# Mutations in a helical minibinder against a Paenibacillaceae helix-turn-helix protein

Target, a helix-turn-helix domain-containing protein from Paenibacillaceae: MQTLGERIKSLREQNNLTQKDLAAKAEMSVAQLSRYETNDRKPDPESLRKIVDALDTNADYLLGRTQDPSPSGEKGSNMSFFGGPEAYTADEIAMMEAALKAYREQKKKLLGGDEPK

Starting binder, 64 residues: SEAELIRLLERLVALGIYMLFALLRMRRRSRSRRVRRRLSRMIREQTVEVYDALDELLRRRAAA

Computed backbone of the complex, before any changes:
């Protein structure tokens, strides 16, 4: 079974990149990338995004759900309608908060409500 | 079944990461400091949820 770090390393090698190459593309230090690849640290969200963008891949591949590393973010024009101050309206932020609440509810249901902690 | 649970967890983690990246895109494009702070809080919370789900997924895969 592969961890997130192992999948990052595997995809990096498939793209013929050294750790120096990927670290430079992802705007992080080689030491930082090395710790992610060895699972010494989990990437913070921005670091994960930078890695995904630099590898031109998607979350499904990094988690082993597909063998297609193509970028997933169906980007249907991210510059569509929203520009200017508060590019995302209160309605859009509220929609995202509702989606995050639904995500947490789905996680709870999936784990059976048994939360040992 | 355990296999179905693992498959659903995989989908949950993937969705969680996708939403996390959407939040990052929203924050990058927002010019309002208050909105960026709100998005940053949402990002921190979602990060916890995503890695919790990932840890559970990896634990169950190792046990299977």
């Amino acid at each position: 079974m592969q961890t997130l770090g192992e999948r990052i390393k595997s995809l990096r090698e498939q793209n013929n990149l050294t750790q120096k190459d990927l670290a430079a593309k992802a705007e992080m230090s080689v030491a930082q990338l090395s710790r992610y690849e060895t699972n010494d640290r989990k990437p913070d969200p921005e670091s994960l995004r930078k890695i995904v963008d630099a590898l031109d891949t998607n979350a499904d591949y990094l988690l082993g759900r597909t063998q297609d590393p193509s970028p997933s973010g169906e980007k249907g024009s991210n510059m569509s309608f929203f520009g200017g101050p508060e590019a995302y309206t209160a309605d859009e932020i509220a929609m995202m908060e509702a989606a995050l609440k639904a995500y947490r509810e789905q996680k709870k249901k999936l784990l059976g409500g048994d939360e040992p902690k | 079944s355990e296999a179905e649970l693992i498959r659903l967890l995989e989908r949950l983690v993937a969705l969680g990461i996708y939403m996390l990246f959407a939040l990052l895109r929203m924050r990058r494009r927002s010019r309002s400091r208050r909105v960026r702070r709100r998005l940053s809080r949402m990002i921190r919370e979602q990060t916890v949820e995503v890695y919790d789900a990932l840890d559970e997924l990896l634990r169950r895969r190792a046990a299977a």

The binder's two helices meet two regions of the target. One includes target Lys42, Pro45, Leu48, Arg49 and Leu63. The other follows the target's C-terminal helix from Ile93 to Leu111, together with the loop before it. All structures and outcomes here come from computation, not from laboratory measurement. Mutations are always in the binder, and the residues they contact belong to the target.

## Trial 1. Met19Leu

Met19, in the binder's first helix, lies against target Ala99, Leu100 and Tyr103. The Met19Leu form is predicted to perform on a par with the starting design, which is retained. Leucine loses Ala99 but keeps the other two partners, suggesting that either hydrophobic side chain can serve.

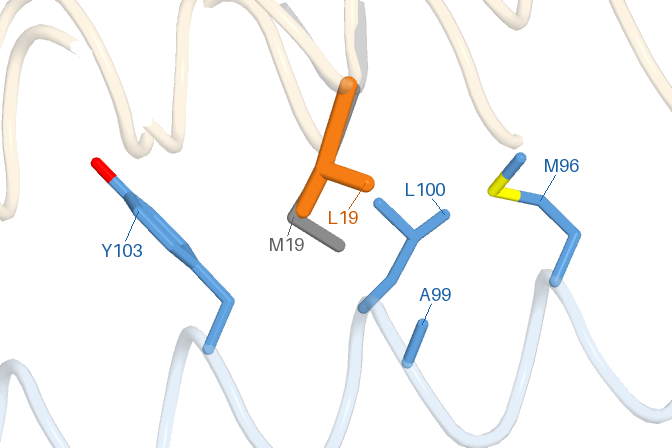
Met19Leu beside target Ala99, Leu100 and Tyr103, with the old side chain in gray, the new one in orange and target residues in blue. Here and below, any dashes link polar atoms that lie close in one sampled model; the description keeps to bonds found in a majority of the models.

## Trial 2. Met26Trp + Gln46Tyr + Thr47Met

Met26 contacts target Tyr88, Ile93 and Met96; Gln46 meets Leu100 and Tyr103; Thr47 rests on Pro45. In the model, the combination appears to impair binding and is dropped. No reliable bound arrangement emerges. All three side chains grow, so crowding is plausible, but none can be singled out.

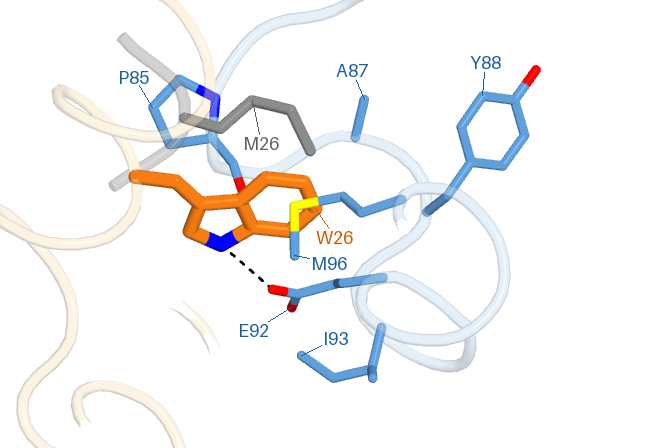
Met26Trp with target Tyr88, Ile93 and Met96.

## Trial 3. Leu24Ser

Leu24, in the first helix, covers target Pro45, Glu46 and Arg49. Leu24Ser is predicted to lower affinity and is not kept. The complex cannot be modelled with confidence. Small, polar serine probably withdraws useful nonpolar surface from the proline ring and the neighboring side-chain stems.

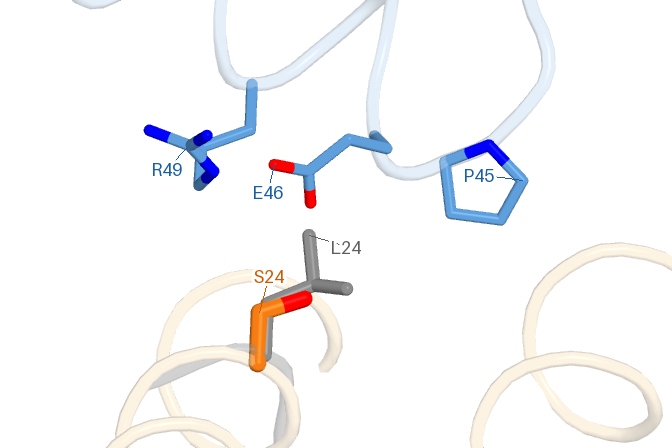
Leu24Ser, laid onto the earlier design's pose, with target Pro45, Glu46 and Arg49.

## Trial 4. Glu49Ala + Val50Thr

In the second helix, Glu49 touches target Arg104 and forms a salt bridge with Lys107, while Val50 grazes Tyr103. The pair seems to leave predicted complex formation unaffected, so the starting design stands. Ala49 settles against target Tyr103, and Thr50 remains marginal. The salt bridge may be dispensable, or offset by a new hydrogen bond between binder Tyr18 and target Asp60.

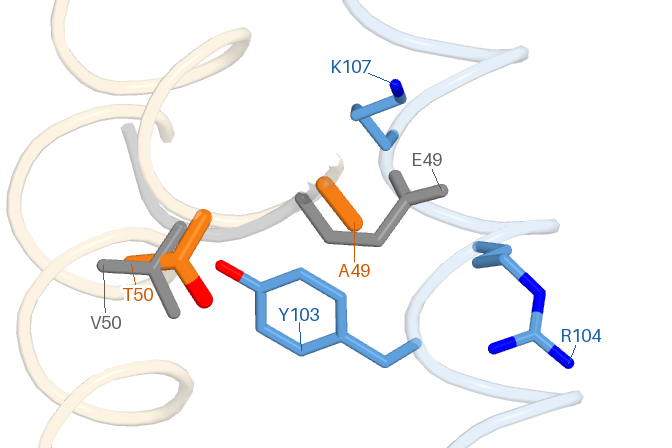
Glu49Ala + Val50Thr with target Tyr103, Arg104 and Lys107.

## Trial 5. Gly16Ala + Arg38Tyr + Arg61Leu

Gly16 lies just within reach of target Tyr103. Arg38 contacts target Ile93 and pairs with Glu97, while Arg61 touches Met1, sits near Arg7 and hydrogen-bonds to the Leu63 backbone. Weaker binding is computed, and the set is discarded. Its placement on the target is uncertain; lost polar bonds or crowding at position 16 could be responsible.

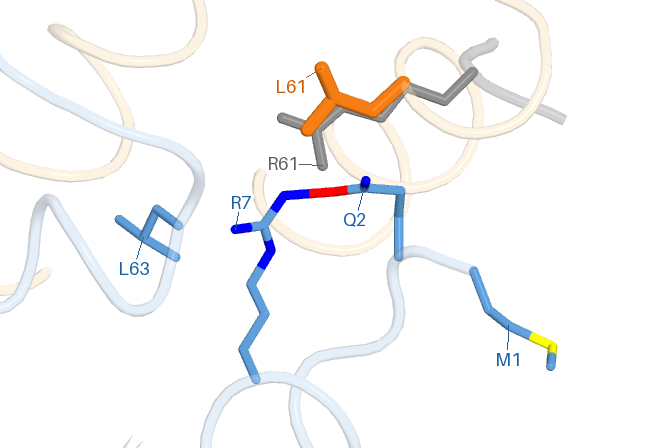
Arg61Leu with target Met1, Arg7 and Leu63.

## Trial 6. Val35Gln

Val35, early in the second helix, rests on target Ile93. Next to the starting design, the Val35Gln variant is predicted to bind better and becomes the best design so far. Glutamine keeps the Ile93 contact. Binder Met42 now also reaches that residue, and binder Arg29 hydrogen-bonds to the backbone of target Pro85, so the benefit may come indirectly from better seating of this end of the binder.

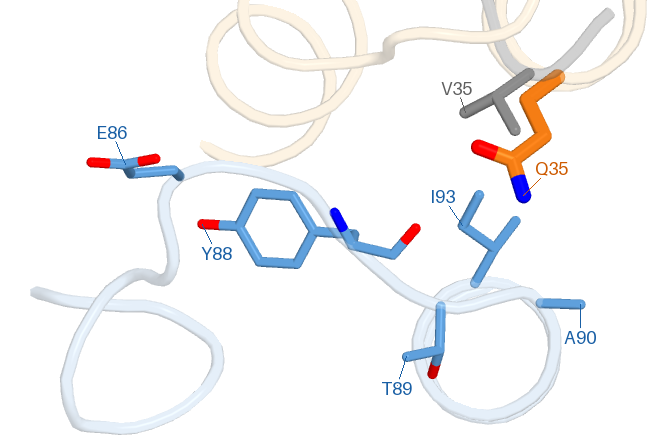
Val35Gln with target Tyr88, Ala90 and Ile93.

## Trial 7. Arg11Lys + Gln46Ser + Glu49Ala

Arg11 lies against the like-charged target Arg65, Gln46 against Leu100 and Tyr103, and Glu49 engages Arg104 and Lys107. This form is predicted to perform worse than the best design so far and is dropped. Lys11 and Ser46 hardly reach the target, and Ala49 touches Tyr103 and Lys107 without a salt bridge. Because Glu49Ala is tolerated in trial 4, lost packing at position 46 is a reasonable, though unisolated, suspect.

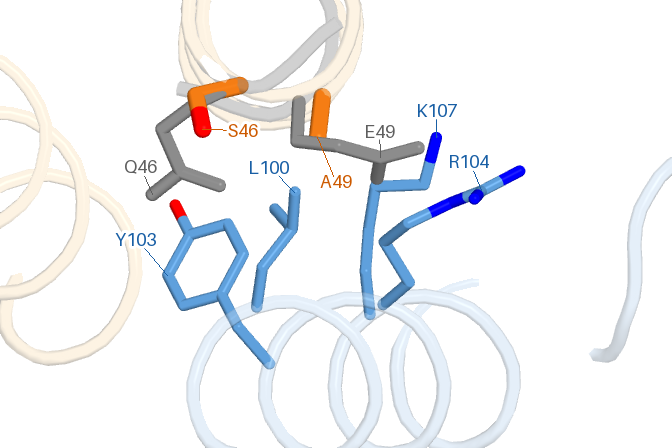
Gln46Ser + Glu49Ala with target Leu100, Tyr103, Arg104 and Lys107.

## Trial 8. Gly16Tyr

Gly16, midway along the first helix, makes only glancing contact with target Tyr103. Gly16Tyr appears to impair modelled binding severely and is rejected. No dependable complex is obtained. Glycine probably allows a close approach to the target that an aromatic ring would block.

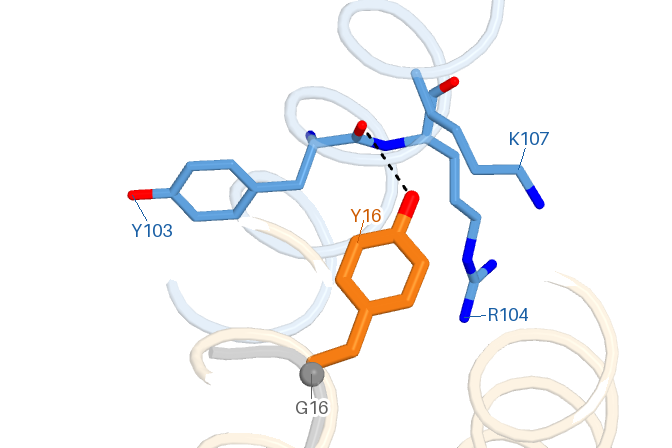
Gly16Tyr with target Tyr103, Arg104 and Lys107.

## Trial 9. Ala14Val + Arg29Met

Ala14 brushes target Asp60 and Leu63; Arg29 bonds to the Pro85 backbone and contacts Glu86 and Tyr88. The variant is predicted to preserve affinity and is not adopted. Val14 fits against target Ala59, Asp60 and Leu63, whereas Met29 keeps only Tyr88. A gain and a loss may cancel.

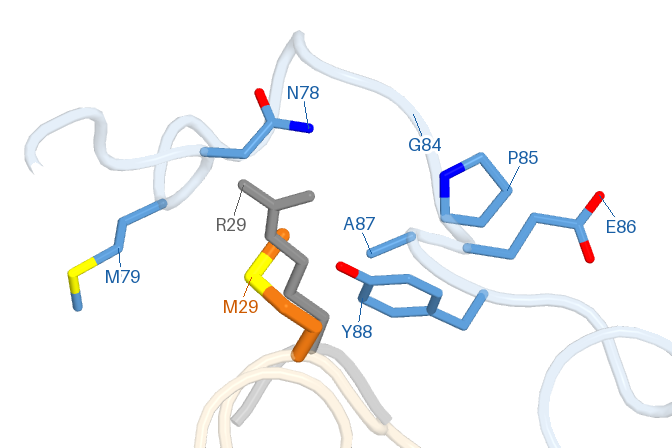
Arg29Met with target Pro85, Glu86 and Tyr88.

## Trial 10. Glu10Tyr + Leu12Phe

Glu10 touches target Arg65, and Leu12 contacts Tyr103 and Lys107. The pair seems to make no difference to computed complex formation and is left out. Tyr10 adds target Leu63, and Phe12 adds Gln106 and Leu110. Binder Arg61, however, loses its hydrogen bond to the target backbone, which may offset the wider coverage.

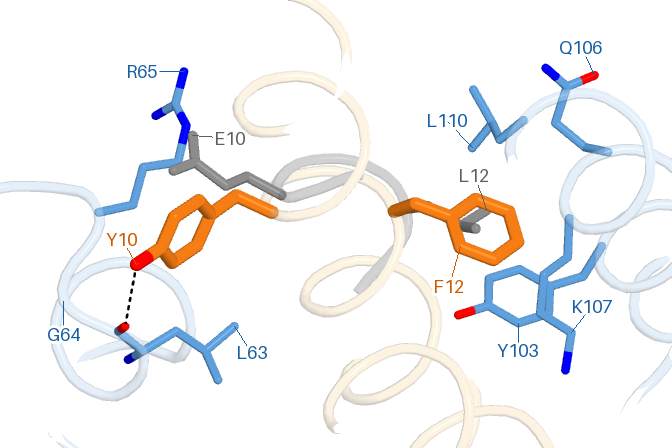
Glu10Tyr + Leu12Phe with target Leu63, Arg65, Tyr103 and Leu110.

## Trial 11. Leu15Glu + Leu54Trp

Leu15 leans on target Tyr103, and Leu54, late in the second helix, on Leu4 and Leu63. Tighter binding is computed, and both mutations join Val35Gln. Trp54 keeps those partners and extends to target Lys42 and Leu48, while Glu15 only skims Tyr103 and Gln106. The large indole plausibly fills a mostly hydrophobic patch more completely, although it is not tested alone.

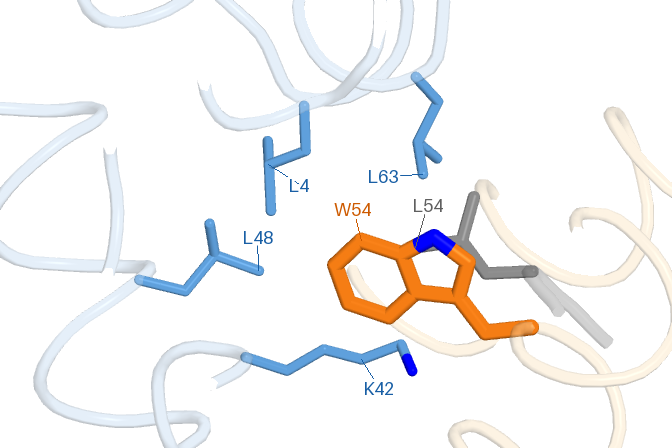
Leu54Trp with target Leu4, Lys42, Leu48 and Leu63.

## Trial 12. Glu15Gln + Leu24Tyr + Arg29Thr

Glu15 skims target Tyr103 and Gln106, Leu24 contacts Pro45 and Arg49, and Arg29 meets Gly83 and Tyr88. Next to the best design so far, the variant is expected to bind equally well and is not kept. Gln15 stays peripheral, Tyr24 covers target Pro45 and Glu46, and Thr29 scarcely reaches the target loop. Tyrosine, unlike serine, may be large enough to stand in for Leu24.

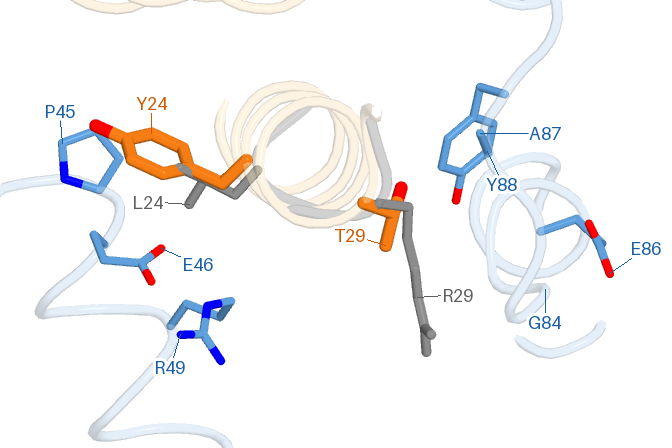
Leu24Tyr + Arg29Thr with target Pro45, Glu46, Glu86 and Tyr88.

## Trial 13. Ala53Glu

Ala53, in the second helix, sits against target Lys107. The Ala53Glu form is predicted to perform worse than the best design so far, so alanine stays. Glu53 keeps that contact and hydrogen-bonds to target Tyr103, but binder Arg31, Glu45 and Asp52 lose their salt bridges to target Glu86, Arg104 and Lys107. Another carboxylate beside Asp52 may upset the existing charge pairing.

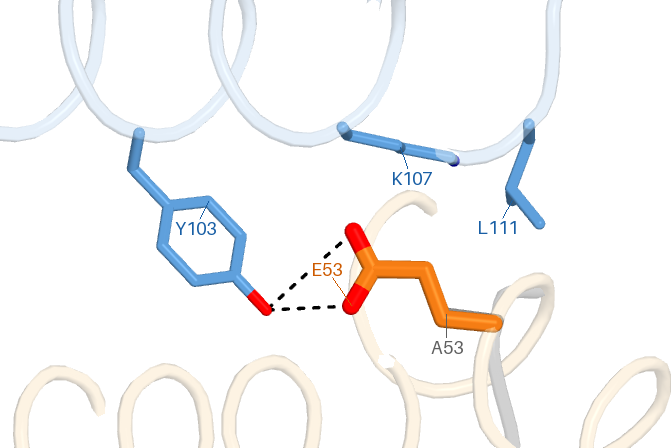
Ala53Glu with target Tyr103, Lys107 and Leu111.

## Trial 14. Tyr51Trp + Glu56Val

Tyr51 contacts target Lys42, Pro43 and Pro45 and bonds to the Pro43 backbone; Glu56 touches Leu111. The pair appears to impair predicted binding and is discarded. Trp51 keeps the hydrogen bond but trades target Pro45 for Leu4 and Leu48, while Val56 still meets Leu111. Trp51 may compete with binder Trp54 for space, or valine may weaken the helix.

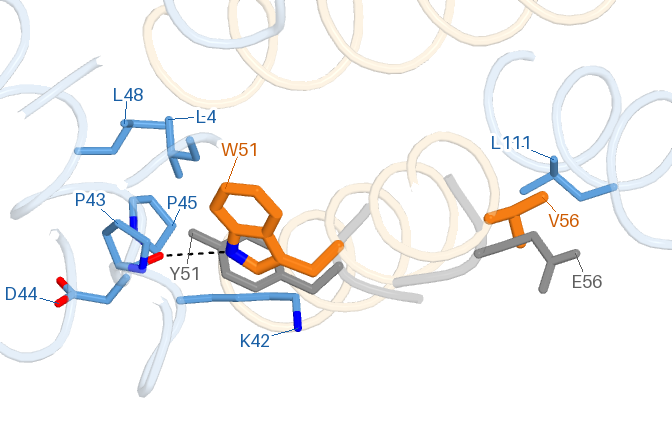
Tyr51Trp + Glu56Val with target Leu4, Pro43, Pro45, Leu48 and Leu111.

## Trial 15. Ala14Val + Arg25Asp + Val50Thr

Here Ala14 contacts target Arg65, Arg25 lies near the like-charged Arg49, and Val50 rests on Tyr103. The variant is predicted to enhance affinity, and all three mutations are carried forward. Val14 meets target Asp60 and Leu63, while Asp25 and Thr50 make only faint contact. The mutations at 14 and 50 each occur in earlier neutral pairs, which hints at relief of charge repulsion at position 25 without isolating it.

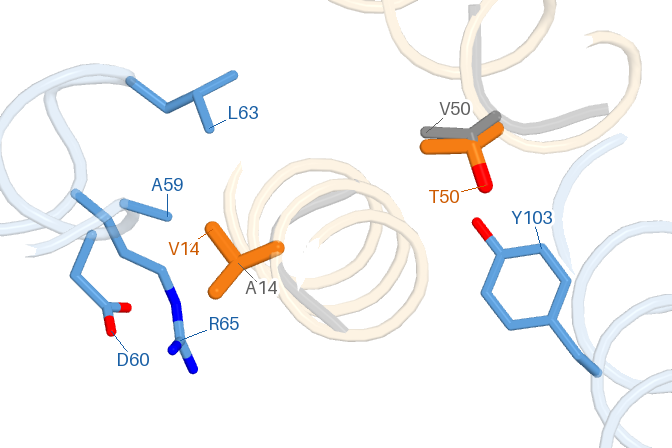
Ala14Val + Val50Thr with target Asp60, Leu63, Arg65 and Tyr103.

## Trial 16. Leu9Val + Leu39Lys + Gln46Ser

All three residues face the target's C-terminal helix: Leu9 at Leu110 and Leu111, Leu39 at Ile93, and Gln46 at Leu100 and Tyr103. In the prediction, the set strongly disfavors complex formation and is rejected. The new contacts cannot be assigned reliably. Shortening two side chains and placing a charge by Ile93 probably loosens packing along that helix.

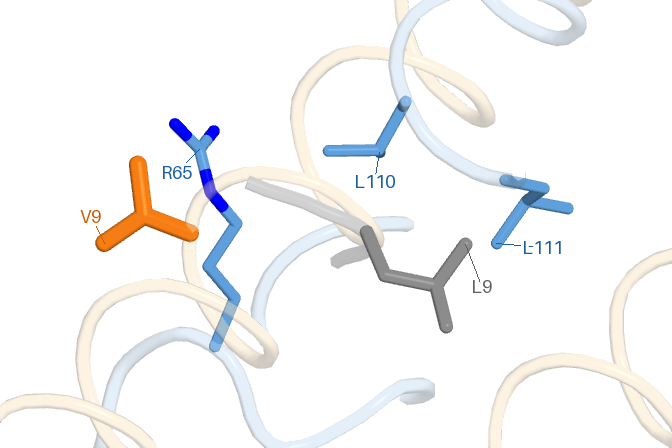
Leu9Val, laid onto the earlier design's pose, with target Arg65, Leu110 and Leu111.

## Trial 17. Phe21Trp + Leu24Met + Glu49Ala

Phe21 contacts target Leu48, Arg49 and Val52; Leu24 covers Pro45 and Glu46; Glu49 pairs with Arg104 and Lys107. Computed binding is unaltered, and the set is not adopted. Trp21 adds target Pro45 and Ala59, with a hydrogen bond to the Pro45 backbone. Met24 keeps leucine's partners, and Ala49 retains only target Tyr103. As in trial 4, the Glu49 salt bridges look replaceable.

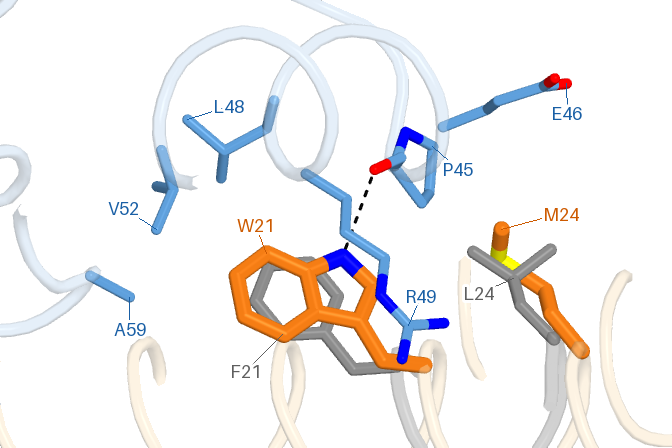
Phe21Trp + Leu24Met with target Pro45, Leu48, Arg49 and Val52.

## Trial 18. Glu15Lys

Glu15 sits at the interface edge, near target Tyr103 and Gln106. The Glu15Lys variant is predicted to bind equally well, so glutamate remains. Lysine lies along target Tyr103 and hydrogen-bonds to Gln106. Tolerance of a charge reversal suggests that this position matters little, and supports Trp54 as the likelier contributor in trial 11.

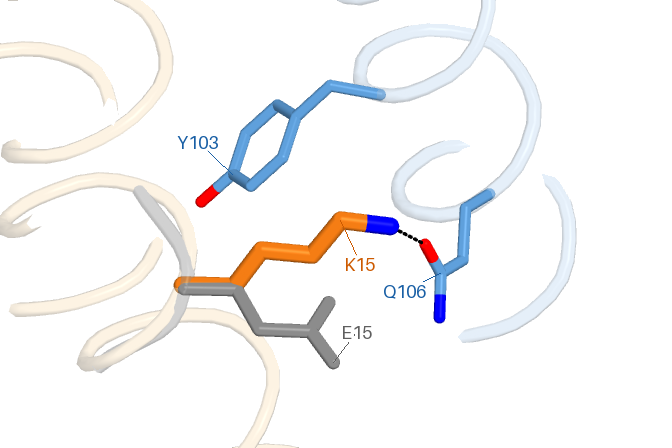
Glu15Lys with target Tyr103 and Gln106.

## Trial 19. Leu58Asp

Leu58, near the binder's C-terminus, only just reaches target Lys42. The Leu58Asp form is predicted to perform on a par with the best design so far and is not kept. Asp58 forms a salt bridge with Lys42, perhaps adding little because binder Asp55 already pairs with that lysine.

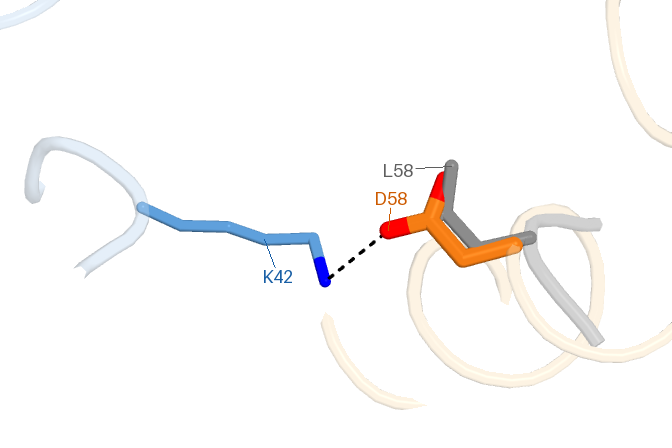
Leu58Asp with target Lys42.

## Overall best design and target preferences

The overall best design, from trial 15: SEAELIRLLERLVVEGIYMLFALLDMRRRSRSRRQRRRLSRMIREQTVETYDAWDELLRRRAAA

It carries Ala14Val + Leu15Glu + Arg25Asp + Val35Gln + Val50Thr + Leu54Trp. It is predicted to bind far better than the start, with a confidently modelled interface.

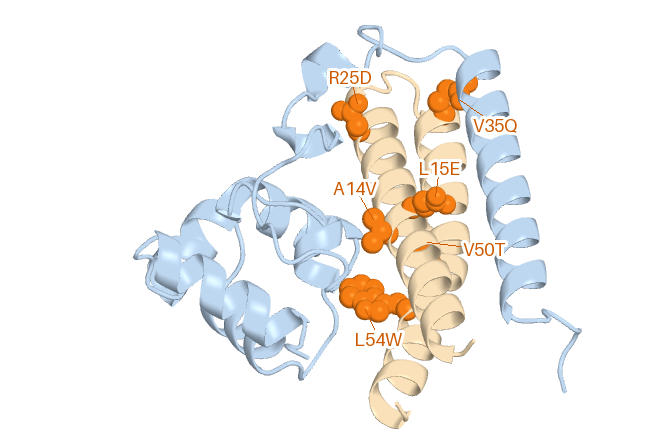
The final complex, with the target in pale blue, the binder in pale orange and side chains that differ from the start as orange spheres.

The predictions favor largely hydrophobic coverage of both target regions. Binder Ile17, Leu20, Phe21, Leu24, Tyr51 and Trp54 cover the surface around target Pro45, Leu48 and Leu63. A large aromatic appears to suit position 54, while position 24 accepts leucine and, in the combinations tried, methionine or tyrosine. Binder Leu9, Leu12, Met19, Leu23, Met26, Leu39, Met42 and Gln46 line the target's C-terminal helix. Single mutations favor glutamine over valine at 35, glycine over tyrosine at 16 and alanine over glutamate at 53.

The predictions argue against bulk at position 16, a small polar residue at 24 and, less certainly, a positive charge at 25 near target Arg49. Every variant that replaces Gln46 fares worse, although always alongside other mutations. Binder positions 15, 29, 49 and 58 appear permissive, and an added hydrogen bond or salt bridge does not by itself ensure better predicted binding.